# Changing a minibinder, round by round

The target is a polymerase nucleotidyl transferase domain-containing protein from unclassified Halobacteriales.

Target sequence: MNDRVIRRACEAIDDIAARHALAIERIVVFGSYTREDDDETSDLDVVVVSPDWADETDRYARPIPLLLKWPREELPVPDIVPLTPEEFERRSNEEHDIVRTAVRTGLTVEP

Starting binder: QPSPPSAEEEDREEYLDQNLAQQILALAEYLLENPDDPTVVDDFREVLRELRRKYERRLRRRRAR

Structure prediction before any mutation:
């Protein structure tokens, strides 16, 4: 079940990004799949990496098309960590950084 | 009794709460800058409702510890 949600989430990201001319280099799906909450499969957390966000210095404006066009009837609305490739490399190597945790514990979707 | 969360888990939860709050603020700013986009009005309210519900669920889980 979780694999299906992950696959559909990645497809949605790719589809929305394509319509907005946003290249997606990497998606890391992570989330709190805690054993304490039965709704945890509805908590979708993603790192999305795009070289096209180098021109958008407001990091939180980056995922707006993804959020507005998200298929919320099918998939939970994600918490998006929107990074450039440079930011991803730097943060994935930082001790105690959420990006490093996401890479270590999550599922990376390759091109 | 469940184990207390690790320092790493607390840092992750705090980061995700701050990230979610900033996403909500960014959506609000987008609406103010794009008031004529009719899909923004309809989709914005529903996306905000979903993000708010997610944030409240996280707070409940943390307070239960």
């Amino acid at each position: 079940m979780n694999d299906r949600v992950i696959r559909r989430a990645c497809e949605a990201i790719d589809d929305i990004a394509a319509r907005h001319a946003l290249a997606i280099e990497r998606i890391v799906v992570f989330g709190s799949y805690t054993r304490e909450d039965d709704d945890e499969t509805s908590d979708l957390d993603v790192v999305v990496v795009s070289p096209d966000w180098a021109d958008e210095t407001d990091r939180y404006a980056r995922p707006i098309p993804l959020l507005l066009k998200w298929p919320r009837e099918e998939l939970p609305v994600p918490d998006i960590v929107p990074l450039t490739p440079e930011e991803f490399e730097r943060r994935s190597n930082e001790e105690h950084d959420i990006v490093r945790t996401a890479v270590r514990t999550g599922l990376t979707v390759e091109p | 009794q469940p184990s207390p969360p690790s320092a790493e888990e607390e840092d992750r939860e705090e980061y995700l709460d701050q990230n979610l709050a900033q996403q909500i603020l960014a959506l609000a700013e987008y609406l103010l800058e794009n008031p004529d986009d009719p899909t923004v009005v309809d989709d914005f309210r529903e996306v905000l409702r979903e993000l708010r519900r997610k944030y409240e669920r996280r707070l409940r889980r943390r307070r239960a510890r």

All structures and outcomes here are computed predictions, not measurements, and real binding may differ.

## Round 1

Q: Binder Gln23, in helix 1, rests against target Leu67 and hydrogen-bonds to the backbone of Ile80. Imagine the incumbent, so far the starting binder, with only Q23Y. How would predicted affinity compare?

A: It is lower, and the change is dropped. The variant cannot be placed reliably on the target. A bulky ring may not fit where the slender amide reached the backbone.

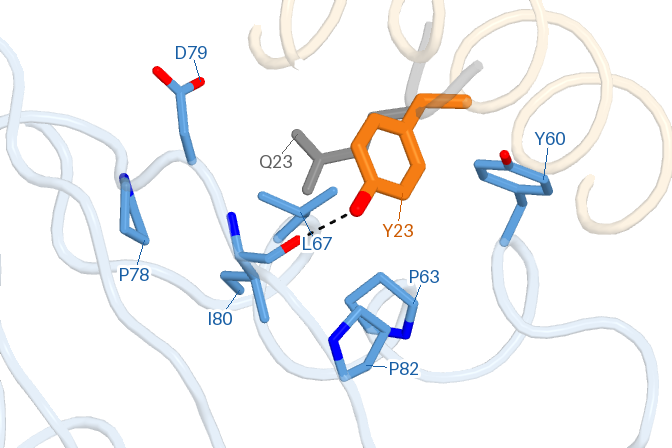
Q23Y near target Tyr60, Leu67 and Ile80, with the old side chain gray, the new one orange and target residues blue. Each close-up shows one of several predicted models, with close polar atoms joined by dashes; some don't hold up in repeat predictions, and the text doesn't count them.

## Round 2

Q: Binder Arg57, in helix 2, forms a salt bridge with target Asp43. What does R57A do to predicted affinity?

A: It leaves it about unchanged, so the incumbent stays. Alanine makes no lasting contact, but binder Lys54 now pairs with target Asp43, perhaps making up for the loss.

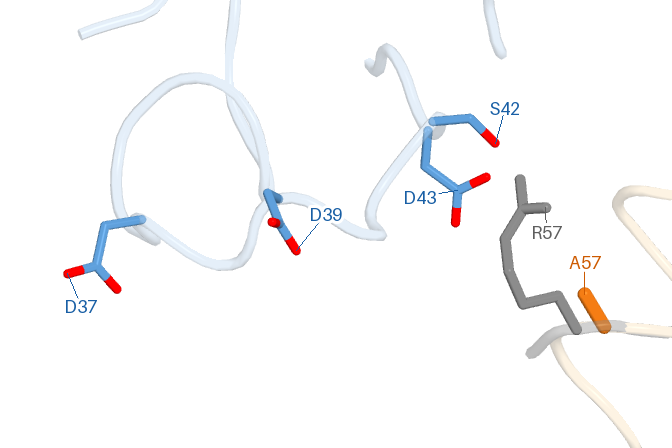
R57A with target Asp39, Ser42 and Asp43.

## Round 3

Q: Binder Val47, in helix 2, lies against target Leu67. Is the predicted effect of V47I positive, negative or null?

A: Essentially null, and valine stays. Isoleucine meets target Leu68 instead, while binder Arg61 comes near the like-charged target Arg35. Trading one leucine contact for another apparently gains little.

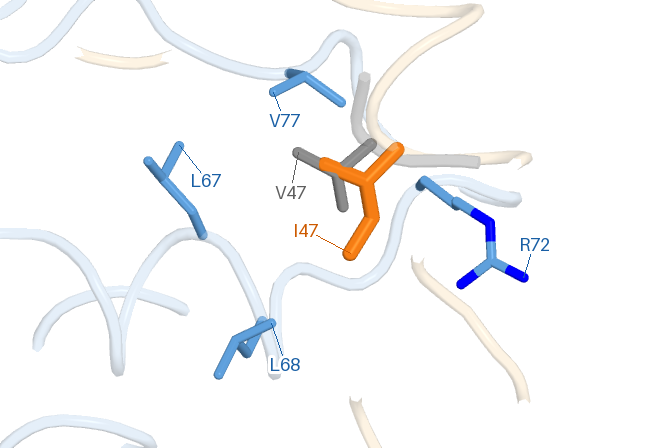
V47I with target Leu67, Leu68 and Val77.

## Round 4

Q: In binder helix 1, Leu16 touches target Phe30, Gln22 touches Tyr60, and Leu27 covers Ile64, Leu67 and Leu68. Claim: L16F, Q22E and L27S together make a better binder. Agree or disagree?

A: Disagree; it is predicted to bind worse, with no dependable bound arrangement, and is discarded. Small, polar serine plausibly leaves a hydrophobic patch uncovered, but the changes cannot be judged separately.

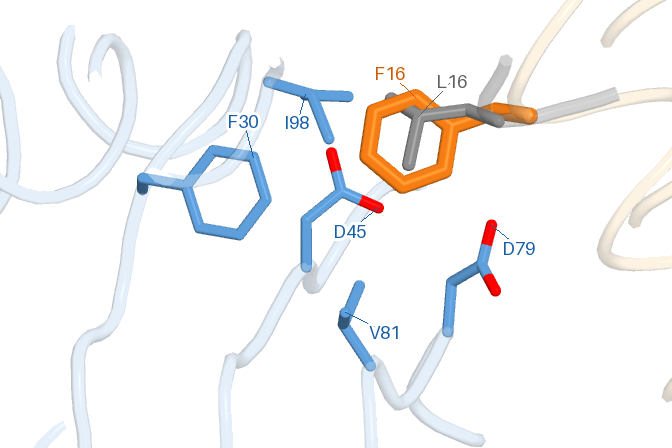
L16F with target Phe30, Asp79, Val81 and Ile98.

## Round 5

Q: Binder Arg61, late in helix 2, forms a salt bridge with target Asp43. True or false: R61V strengthens binding.

A: False; modelled binding is essentially unchanged, and the incumbent stands. Valine has no steady partner, while the binder's own Asp43 gains a salt bridge to target Lys69. With other basic residues nearby, Arg61 seems dispensable.

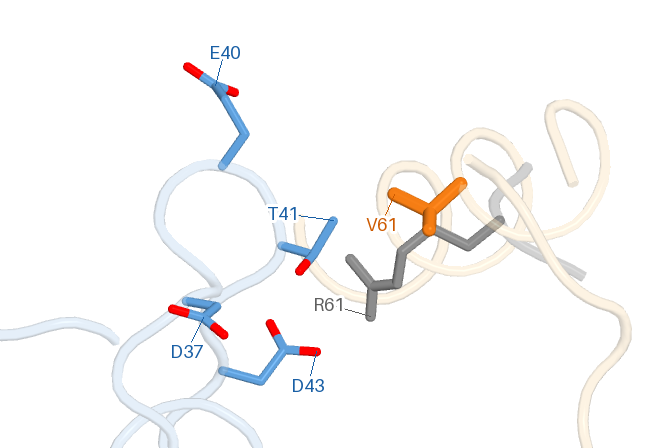
R61V with target Glu40, Thr41 and Asp43.

## Round 6

Q: Binder Glu29, in helix 1, sits near the similarly negative target Asp58. How would a version differing only by E29I compare?

A: Its predicted affinity is comparable, and it is not kept. Isoleucine removes the like-charge pairing but finds no partner, and binder Lys54 switches from packing to a salt bridge with target Asp43. The repulsion probably cost little.

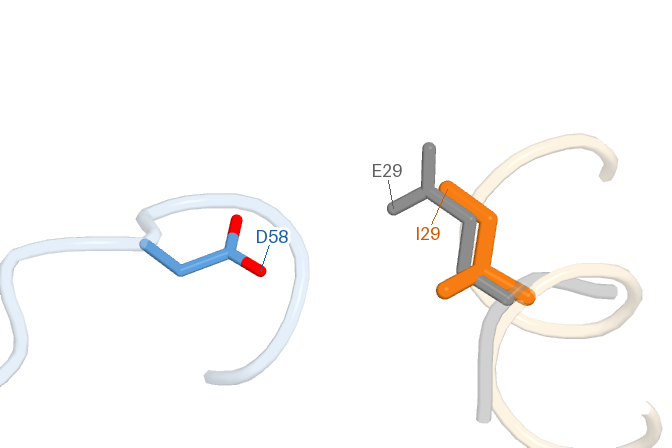
E29I with target Asp58.

## Round 7

Q: Binder Leu27 covers target Ile64, Leu67 and Leu68. In helix 2, binder Asp43 grazes target Leu68, and binder Leu51 meets target Val77. What do L27K, D43E and L51M together do to affinity?

A: They lower it in the prediction and are dropped. No convincing complex emerges. Placing lysine's charge against a hydrophobic patch is a likely cause, though the other changes may contribute.

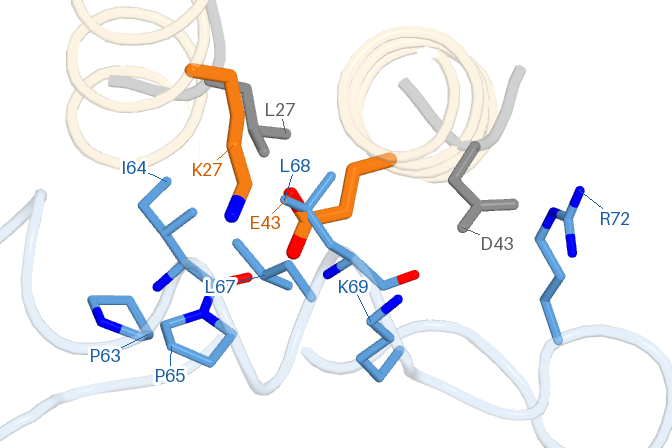
L27K and D43E, laid onto the earlier design's pose, with target Ile64, Leu67, Leu68 and Lys69.

## Round 8

Q: Binder Val40, in helix 2, only brushes target Leu68. Is the effect of V40L positive, negative or null?

A: Positive in the prediction, and this becomes the incumbent. Leucine still only brushes Leu68, so direct contact does not explain the gain. Binder Gln23 moves its hydrogen bond from the backbone of target Ile80 to that of Tyr60 and meets Pro63. Binder Arg61 reaches the backbone of target Thr41, while binder Leu27 and Lys54 lose some packing. Leucine, which favors helices more than valine does, may subtly reseat the binder.

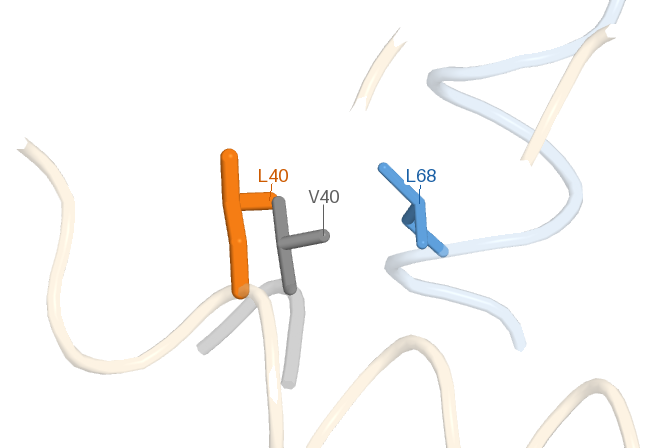
V40L with target Leu68.

## Round 9

Q: Binder Asp11, in helix 1, and Pro38, in a loop, have no steady target contacts, while Leu16 now lies against target Asp79 and Ile98. Claim: D11Q, L16F and P38G together improve binding. Agree or disagree?

A: Agree; predicted binding is better, and all three carry forward. Gln11 hydrogen-bonds to target Thr101 and the backbone of His96. Phe16 adds contacts with target Phe30, Asp45 and Val81, while Gly38 stays uninvolved. Binder Asn19 settles against target Tyr60, though it and binder Tyr15 each lose a hydrogen bond.

Glutamine's reach and the ring's breadth could both help, but neither is isolated. L16F also appeared in round 4, so its context may matter.

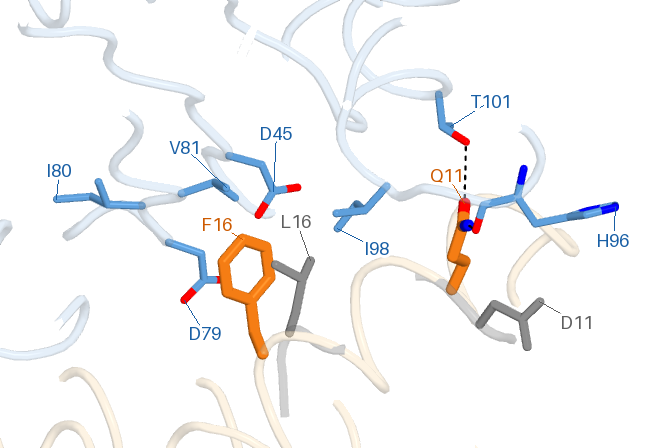
L16F and D11Q with target Asp45, Val81, His96, Ile98 and Thr101.

## Round 10

Q: Binder Glu8, early in helix 1, rests on target Thr101. True or false: E8D strengthens binding.

A: True; computed binding improves, giving a new incumbent. Aspartate keeps the Thr101 contact and adds a salt bridge to target Arg104. The charge is the same, so the shorter side chain probably positions it better.

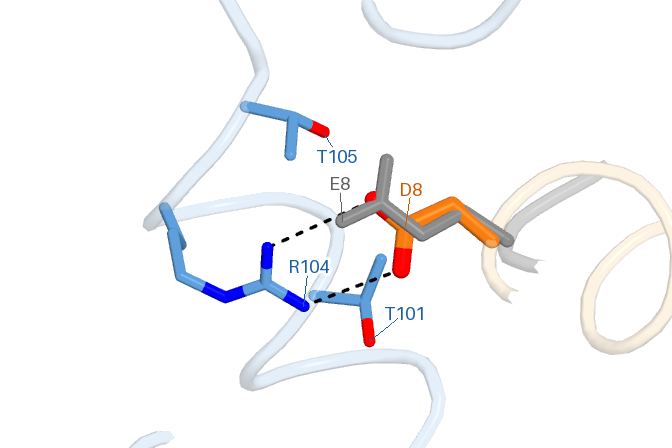
E8D with target Thr101, Arg104 and Thr105.

## Round 11

Q: Binder Arg58, in helix 2, forms salt bridges with target Asp43 and Asp79. Imagine the incumbent with only R58T. How would affinity compare?

A: It is predicted to be higher, and the change is kept. Threonine makes no lasting contact, and binder Arg61 pairs with target Asp43. Binder Arg12 loses target Ile98, and binder Phe16 loses target Phe30 and Asp45. These contacts do not explain the gain, although easing a crowd of positive charges is one possibility.

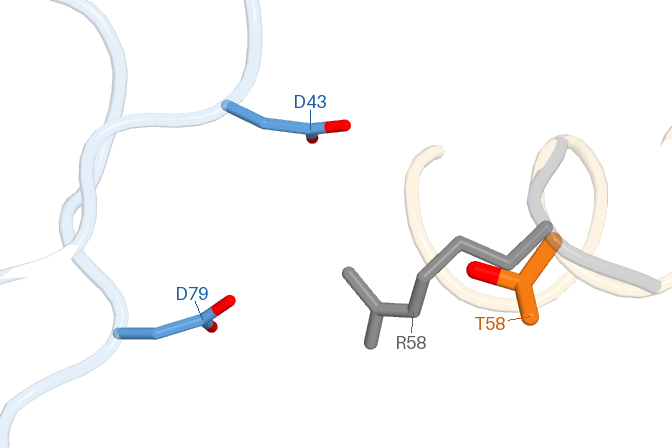
R58T with target Asp43 and Asp79.

## Round 12

Q: Binder Tyr30, in helix 1, lies across target Ile64 and Leu68. What does Y30L do to affinity?

A: It lowers predicted affinity sharply, so tyrosine stays. The binder's placement becomes uncertain. Leucine is hydrophobic too, which suggests that this spot needs the reach or flat face of the ring.

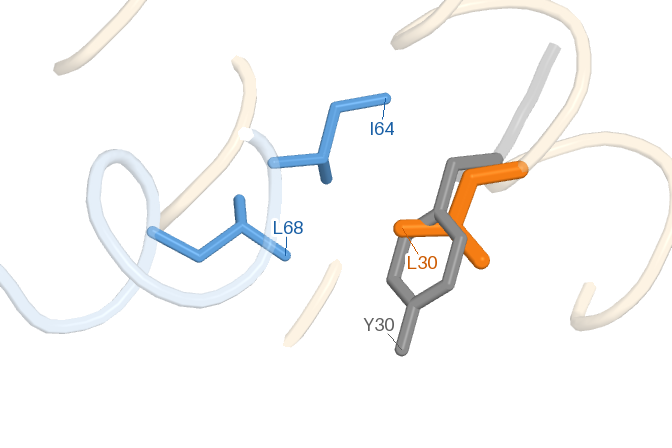
Y30L with target Ile64 and Leu68.

## Round 13

Q: Binder Val47 now touches both target Leu67 and Leu68. Is the effect of V47W positive, negative or null?

A: Strongly negative in the prediction, and the incumbent stands. Tryptophan keeps Leu67 but loses Leu68, while binder Phe16 picks up target Val81. Since isoleucine was tolerated earlier, the likely problem is excessive bulk.

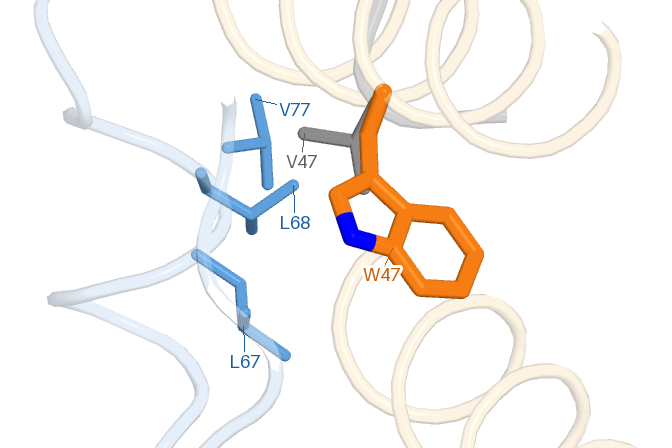
V47W with target Leu67, Leu68 and Val77.

## Round 14

Q: In helix 1, binder Arg12 lies against target Phe30 and Gly31 and forms a salt bridge with Asp45. Binder Gln22 touches target Tyr60, while binder Gln23 bonds to that residue's backbone and contacts Leu67. Claim: R12I, Q22K and Q23Y together make a better binder. Agree or disagree?

A: Disagree; it is expected to bind far worse, has no reliable placement, and is discarded. Q23Y was unfavorable alone in round 1, and isoleucine cannot form a salt bridge, but each change's share is unknown.

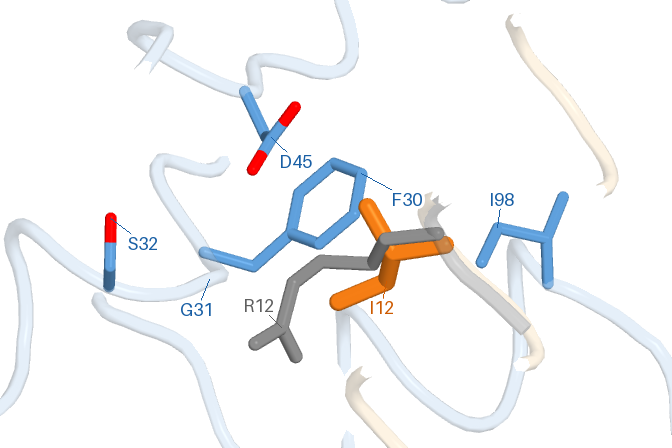
R12I with target Phe30, Gly31 and Asp45.

## Round 15

Q: Binder Pro2, in the N-terminal loop, has no stable contact with the target. True or false: P2F strengthens binding.

A: False; predicted binding is about the same, and proline stays. Phenylalanine finds no partner either, presumably because it lies too far from the target.

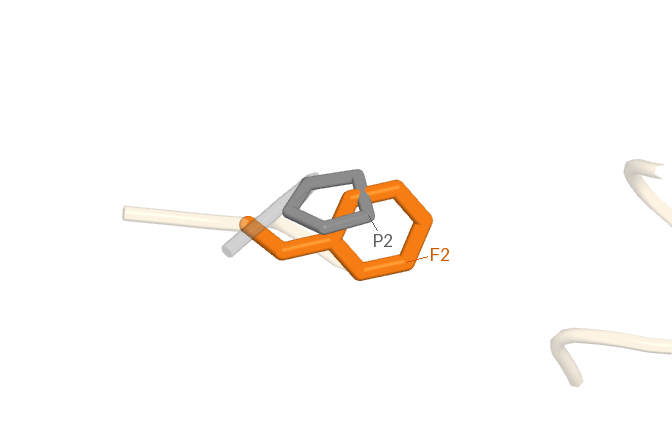
P2F, with no target residue close enough to be drawn.

## Round 16

Q: Binder Ser3, in the same loop, skims target Arg35. How would a version differing only by S3R compare?

A: Predicted affinity is roughly unchanged, so the incumbent remains. Arginine makes no steady contact, and a probably flexible tail may let it avoid the like charge.

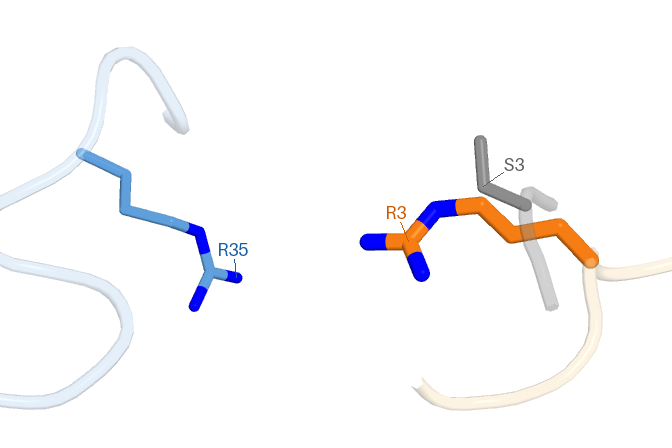
S3R with target Arg35.

## What this target wants from a binder

The best design carries E8D, D11Q, L16F, P38G, V40L and R58T. It is predicted to bind far better than the starting binder, with a confidently modelled interface.

Final binder: QPSPPSADEEQREEYFDQNLAQQILALAEYLLENPDDGTLVDDFREVLRELRRKYERTLRRRRAR

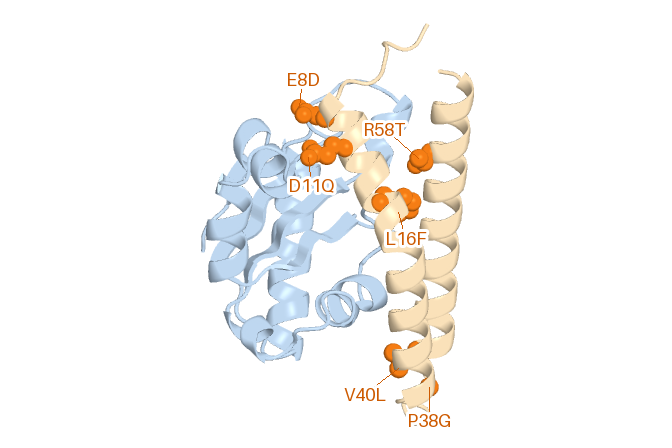
The final complex, with the target pale blue, the binder pale orange and side chains that differ from the start as orange spheres.

The predictions favor hydrophobic cover for target Ile64, Leu67 and Leu68: leucine at binder position 27, the tyrosine ring at 30 and a modest branched side chain at 47. At the edge of this patch, position 40 prefers leucine to valine.

Along binder helix 1, they favor a short acid at 8 for target Arg104 and a slender amide at 23 for the backbone of target Tyr60, against which binder Asn19, Gln22 and Ala26 also rest. Binder Arg12 pairs with target Asp45, and binder Tyr15 covers target Val81 and Ile98, though neither was changed alone. Gln11 and Phe16 are supported only as part of a group.

In helix 2, binder Lys54, Arg57 and Arg61 meet target Asp79 and Asp43, and binder Asp43 and Glu46 meet target Lys69 and Arg72. More salt bridges are not necessarily better: Arg57 and Arg61 were each replaceable, and threonine outdid arginine at 58.

The predictions argue against bulky rings at binder positions 23 and 47, trading Tyr30 for leucine and, less certainly, polar or charged residues at 27. The changes tried at 2, 3 and 29 offer no clear benefit.